The binder covers a mostly hydrophobic surface, formed by strands, adjoining helices and loops and edged with basic side chains, on a DNA-directed RNA polymerase subunit from asterids. All structures and outcomes described here are computed predictions, untested by experiment.

Target sequence: MFREMEVRGCVAISTKSLDRNGVVNQSSVVTRLLKELLLLKSTEEHGYFLAVTKLKSIGNGEFEEESRDIRFPVSVVCRTFLPVRGDIMLGVVHKIYRSGVFLRCGPMKFIYLSARKMPNFYHVQWKTQEVFMNDNLSRIENDVVIRFVVFATRWRKKDWNIEREFMILASIEGDGLGPVSLPGSDALDF

Starting binder sequence: MTFKESAKRVDEMKKIYEEIVASGDPKELKKKNKKLNKMFDEVMEFMKELKEGKKINEEELKF

Structure prediction before any mutation:
Amino acid sequence: MFREMEVRGCVAISTKSLDRNGVVNQSSVVTRLLKELLLLKSTEEHGYFLAVTKLKSIGNGEFEEESRDIRFPVSVVCRTFLPVRGDIMLGVVHKIYRSGVFLRCGPMKFIYLSARKMPNFYHVQWKTQEVFMNDNLSRIENDVVIRFVVFATRWRKKDWNIEREFMILASIEGDGLGPVSLPGSDALDF
Amino acid sequence: MTFKESAKRVDEMKKIYEEIVASGDPKELKKKNKKLNKMFDEVMEFMKELKEGKKINEEELKF
Repeated sequence: MFREMEVRGCVAISTKSLDRNGVVNQSSVVTRLLKELLLLKSTEEHGYFLAVTKLKSIGNGEFEEESRDIRFPVSVVCRTFLPVRGDIMLGVVHKIYRSGVFLRCGPMKFIYLSARKMPNFYHVQWKTQEVFMNDNLSRIENDVVIRFVVFATRWRKKDWNIEREFMILASIEGDGLGPVSLPGSDALDF
Repeated sequence: MTFKESAKRVDEMKKIYEEIVASGDPKELKKKNKKLNKMFDEVMEFMKELKEGKKINEEELKF
């Protein structure tokens, strides 16, 4: 889901970055805030940061003697991407297992569609290739586009080789969900 | 890419997403989904450039 959200933070600016009049450049404050947002890649509250649309406010700076920085409260408006339960999405199959498949959508690579959420699809292994098929010869295989509903979301702050990523649990249970690619889409061709 | 262009690009992505959700044509869905993912890559690359030190013109922050 695409959102417009206010993001608040407190940023530290070195006193060496002030102009000769001791005035802070607004661009420097926004640049620092953006660097901090990008370090997070995503957050549980906001999802993925796509754009900054507006500087809403910069508050009064407070000097911090130990760091010799000035701290500013800052508010910006961002465009974010945060899927929630019930959202309808498209994902592309990029990994196949007997238990299910992983889909990709934009920045999200950990969208899992369990075989238990694929009614009337059966796992078929053909030599080194795996596919899910139904009785209508529809196929769920690499590079197929899947229309799915978000069944659940989980945010991972840190996991083995996964840094601050959303995991999406997908389902194709329901009308109009499932593979939408044309190869093997005989139900769409009559 | 500028801040204004980036924000406009995200608004276009939102429109494409809404069309994909409403569409029933598989060929059109596949084409629009590919375009949408390319646009994701473009806007996120711009955000990465900002992290790497691209200077921000204060006039670009006026919308």

The 63-residue minibinder has three helices. Helices 1 and 2 run from target Leu34 and Val52, across Leu50 and Phe2, to Leu90, while helix 3 lies near target Ser27 and Val30. Each design is compared with the parent sequence, meaning the best one up to that point.

## Design 1: D11L, K27M and M47R

Against the parent sequence, D11L, K27M and M47R together are predicted to be about equivalent. Binder Leu11 packs against target Arg79 in place of a salt bridge, and Met27 touches target Leu182 as lysine did. Arg47 adds a hydrogen bond to the backbone of target Leu38, but binder positions 44 and 47 both lose target Leu50. Gains and losses may cancel, and the parent is kept.

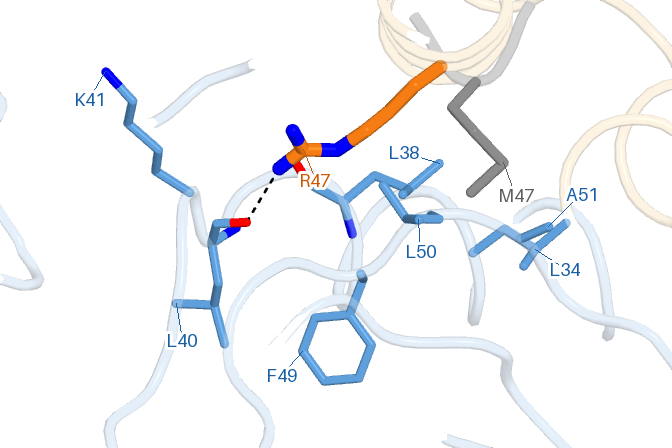
M47R, with the old side chain in gray, the new one in orange and target residues, including Leu38 and Leu50, in blue. Throughout, dashed lines are the polar contacts of just the one model drawn; some don't hold up in repeat predictions, and the text doesn't count them.

## Design 2: F40V

Incorporating F40V is expected to reduce affinity sharply. Binder Phe40, in helix 2, sits among target Phe2, Leu50, Phe81, Gly106 and Pro107. With valine, the binder cannot be placed reliably, probably because so short a side chain leaves this hydrophobic pocket unfilled. Phe40 stays.

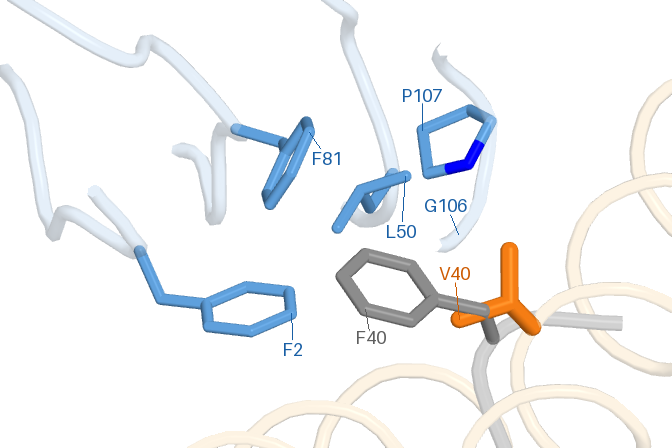
F40V among target Phe2, Leu50, Phe81, Gly106 and Pro107.

## Design 3: E58R, L61K and F63R

Our model estimates that E58R, L61K and F63R together greatly diminish binding. In the parent, these C-terminal positions contact target Ser27, Val30 and the Thr53–Lys54 pair, respectively. The variant has no well-defined binding mode and is dropped. Added positive charge near target Lys54 or lost hydrophobic packing could be responsible, but no substitution can be singled out.

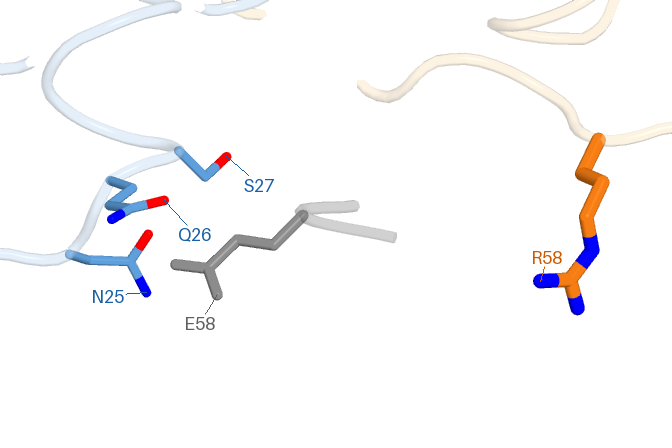
E58R near target Asn25, Gln26 and Ser27, with the variant superimposed on the parent's pose.

## Design 4: F63A

The computed result for F63A is tighter binding to the target. The binder's terminal phenylalanine rests against target Thr53 and Lys54, whereas alanine makes no persistent contact. Elsewhere, binder Met47 gains contact with target Ala51. Removing the ring may let the binder settle better, although the local contacts do not explain the gain. F63A is carried forward.

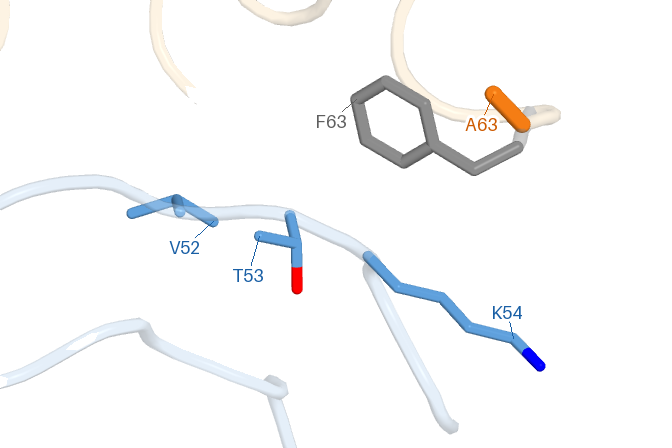
F63A beside target Val52, Thr53 and Lys54.

## Design 5: M47V

Once M47V is introduced, the design is predicted to become a weaker binder. Met47 extends from helix 2 along the target strand from Phe49 to Val52. Valine reaches only target Leu50, and binder Met44 loses its own contact with that residue. Methionine's length and flexibility appear to suit this extended surface, and it is retained.

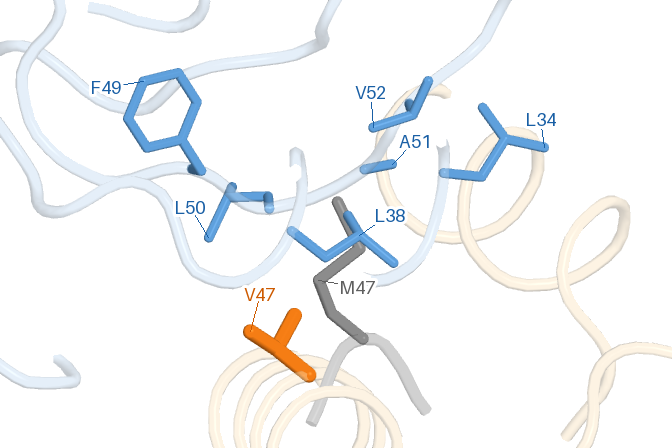
M47V with target Leu34, Leu38 and the strand from Phe49 to Val52.

## Design 6: F40I

Relative to the parent sequence, F40I is far weaker in predicted binding. The contacts of binder Phe40 around target Phe2, Leu50 and Phe81 give way to an uncertain placement of the binder. Isoleucine is larger than valine and strongly hydrophobic, so the pocket seems to need the reach or flat shape of the ring. The parent stands.

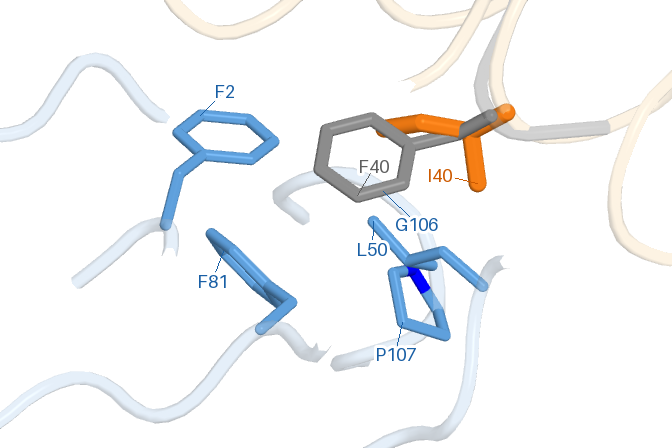
F40I overlaid on the parent's pose, with target Phe2, Leu50, Phe81, Gly106 and Pro107.

## Design 7: K14D

Incorporating K14D is predicted to boost affinity. Lys14, in binder helix 1, lies against target Phe2. Aspartate preserves that contact and adds a salt bridge to target Arg79, which already pairs with binder Asp11. Binder Tyr17 also picks up target Met89. Exchanging a positive charge for a negative one beside the arginine plausibly explains the gain, and K14D joins the parent sequence.

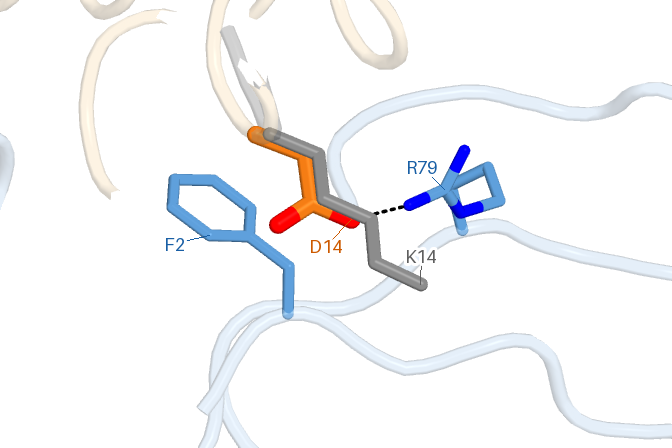
K14D with target Phe2 and Arg79.

## Design 8: F3W

By our model's estimate, F3W severely diminishes binding. Near the start of binder helix 1, tryptophan touches target Leu34 and Val52 just as phenylalanine does, while the distant binder Tyr17 loses target Met89. The bulkier ring might displace the helix, but these contacts do not account for so large a penalty. Phe3 is kept.

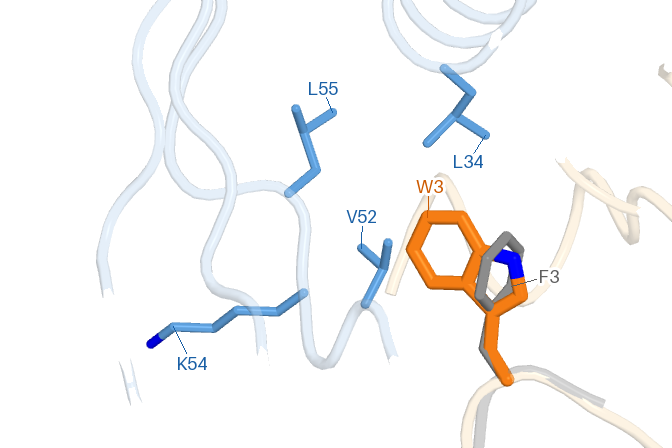
F3W among target Leu34, Val52, Lys54 and Leu55.

## Design 9: D14E

For D14E, computed binding to the target is essentially unaltered. Glutamate maintains both the packing against target Phe2 and the salt bridge to Arg79, and binder Leu29 gains contact with target Val145. Charge seems to matter more here than the exact length of the side chain. Asp14 remains in the parent.

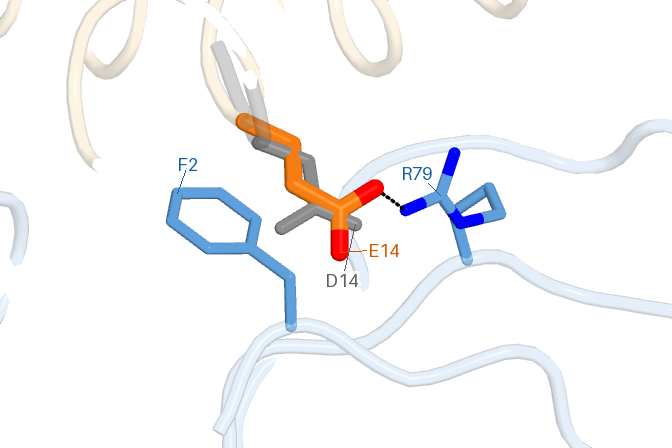
D14E beside target Phe2 and Arg79.

## Design 10: M47N

With M47N in place, the modelled binder becomes weaker. In the current parent, Met47 contacts target Leu38, Phe49, Leu50 and Ala51. Asparagine keeps Phe49 and hydrogen-bonds to the Leu50 backbone, but the remaining packing disappears, as do the contacts of binder Met44 with target Tyr48 and Leu50. The polar bond apparently cannot repay the lost hydrophobic coverage, and M47N is set aside.

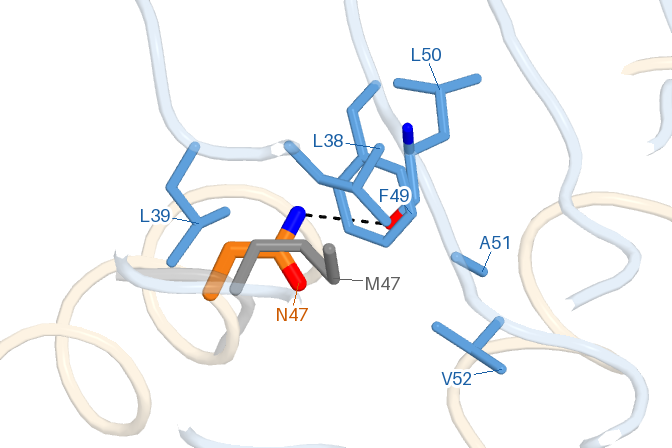
M47N near target Leu38, Phe49, Leu50 and Ala51.

## Design 11: F40N

Compared with the parent sequence, F40N is predicted to bind far more weakly. A small polar amide replaces the ring lodged between target Phe2, Leu50 and Phe81, and no dependable complex emerges. Asparagine probably both underfills the pocket and is costly to bury away from water. Phe40 is again retained.

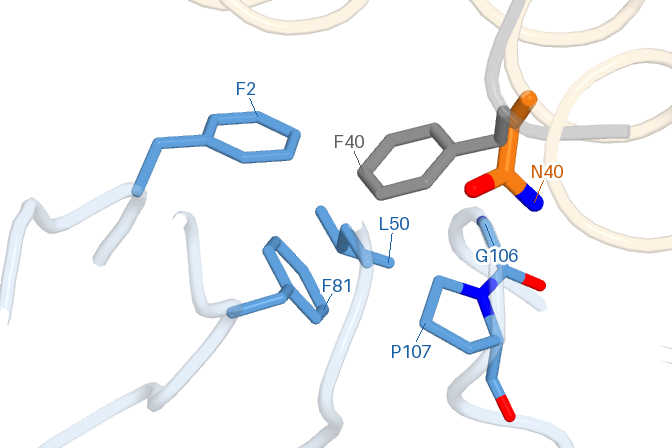
F40N with target Phe2, Leu50, Phe81, Gly106 and Pro107.

## Design 12: K30L

Incorporating K30L is not expected to alter affinity appreciably. Lys30, in binder helix 2, forms a salt bridge with target Asp186. Leucine instead lies against target Val145, Val180 and Leu182, while binder Met44 loses target Tyr48. Hydrophobic packing seems to be a roughly even trade for the ion pair, so the parent is unchanged.

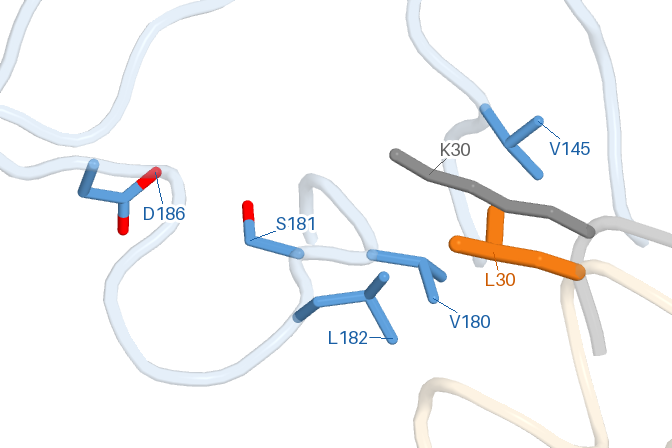
K30L near target Val145, Val180, Leu182 and Asp186.

## Design 13: K30R

Our model estimates that K30R diminishes binding by a wide margin. Arginine keeps the salt bridge to target Asp186 and adds packing against Val180. Binder Val10, Ile20 and Asn33 also gain contacts with target Phe2, Arg147 and Val145, respectively. These changes leave the result unexplained, a reminder that added contacts need not improve a prediction. Lys30 stays.

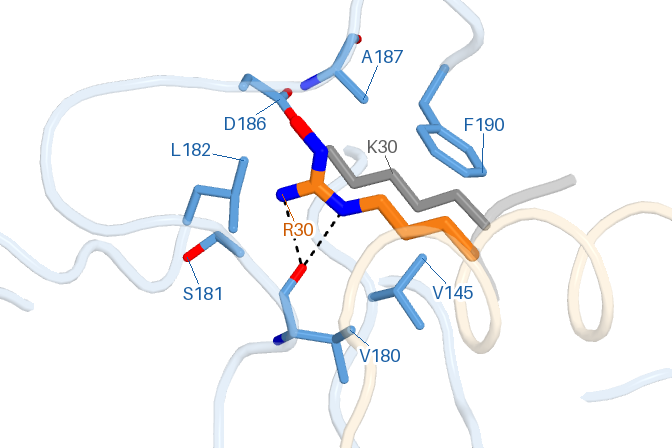
K30R with target Val145, Val180, Asp186 and their neighbours.

## Design 14: K51E

The calculation for K51E gives much weaker binding to the target. Lys51, toward the end of binder helix 2, lies against target Lys35 and Leu38 and hydrogen-bonds to the Leu38 backbone. The glutamate variant has no reliable bound arrangement and is not kept. Its side chain cannot donate a hydrogen bond to a backbone carbonyl, which may outweigh any attraction to target Lys35.

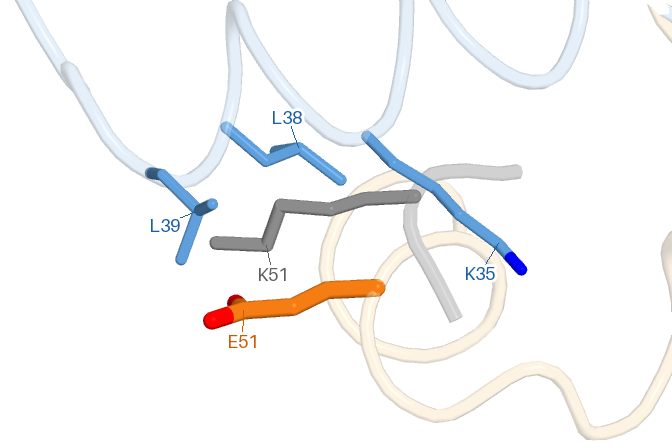
K51E beside target Lys35, Leu38 and Leu39.

## Design 15: D11H

Once D11H is introduced, the design becomes a much weaker binder in the model. Histidine removes the helix 1 carboxylate at position 11 that pairs with target Arg79, and the binder's position becomes uncertain. The lost salt bridge may not be the whole cause, since leucine is tolerated here alongside the other substitutions of design 1. The imidazole ring may also fit poorly. Asp11 is retained.

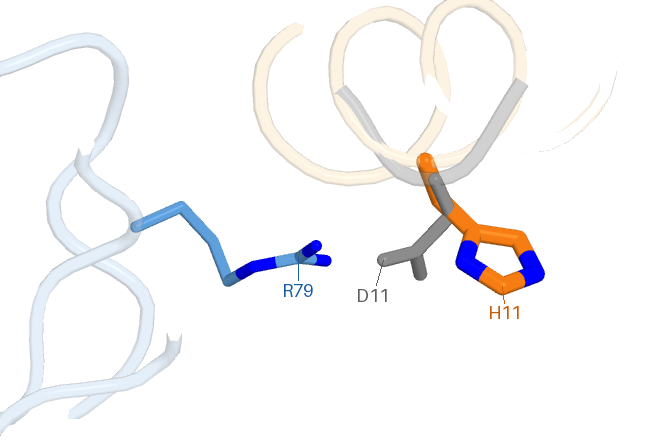
D11H beside target Arg79, with the variant placed on the parent's pose.

## Design 16: I20T, I56V and E58L

Against the parent sequence, the combination of I20T, I56V and E58L is stronger in predicted binding. Thr20, in binder helix 1, preserves the contact with target Leu90. Loop residue 56 gives up target Ser27 and Val30, but Leu58 in helix 3 covers both, where glutamate met only Ser27.

Binder Leu61 shifts from target Val30 to Thr53, and binder Tyr17 and Val21 gain target Cys105 and Leu90, respectively. A nonpolar residue at position 58 may help helix 3 repack, although the individual contributions are not isolated. All three substitutions are carried forward.

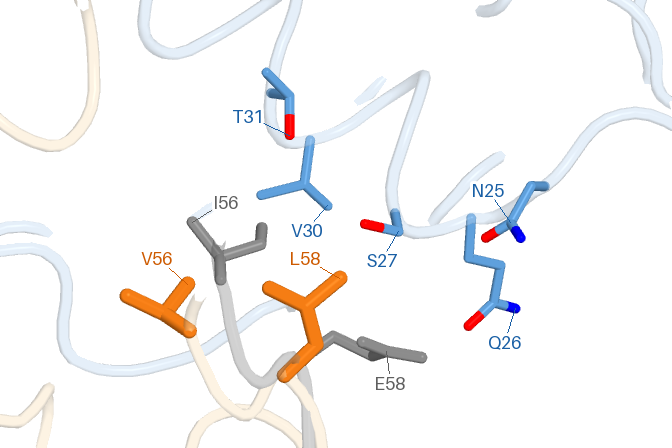
E58L and I56V near target Ser27, Val30 and Thr31.

## Design 17: D11Q, S23Q and K62Q

Incorporating D11Q, S23Q and K62Q is expected to leave affinity about the same. Binder Gln11 replaces the salt bridge to target Arg79 with a hydrogen bond, and loop residue 23 keeps its backbone bond to target Arg147. Gln62 hydrogen-bonds to target Gln26, which lysine only grazes.

Binder Leu29 and Lys30 gain packing, while Tyr17 loses its links to target Leu90 and Cys105, and Pro26 loses target Val180. The changes may offset one another, and none is adopted.

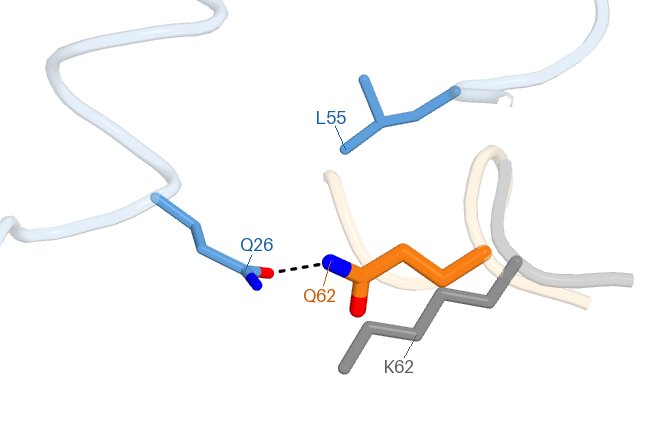
K62Q with target Gln26 and Leu55.

## Final sequence and target preferences

Design 16 ranks best overall. It carries K14D, I20T, I56V, E58L and F63A, has a confidently modelled interface, and is predicted to bind far better than the starting binder.

Final binder sequence: MTFKESAKRVDEMDKIYEETVASGDPKELKKKNKKLNKMFDEVMEFMKELKEGKKVNLEELKA

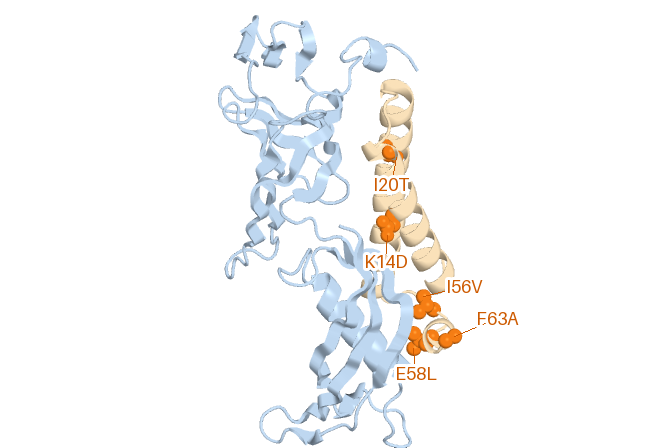
The whole final complex, with the target in pale blue, the binder in pale orange and side chains that differ from the start as orange spheres.

The predictions favor a hydrophobic centre with closely fitted side chains. Binder Phe40 fills the pocket lined by target Phe2, Leu50 and Phe81, the long Met47 follows the target strand from Phe49 to Val52, and Phe3 meets target Leu34 and Val52.

Around this centre, they favor either acidic residue at binder position 14, facing target Arg79, and lysine at 51, beside target Leu38. Aspartate suits position 11, though leucine and glutamine are tolerated in combinations, and position 30 accepts lysine or leucine. Alanine is preferred to phenylalanine at 63, and Leu58 is favored as part of a set with Thr20 and Val56.

The substitutions to avoid on the binder are smaller aliphatic or polar residues at 40, short side chains at 47, tryptophan at 3, histidine at 11, arginine at 30, glutamate at 51, and basic residues placed together at 58, 61 and 63.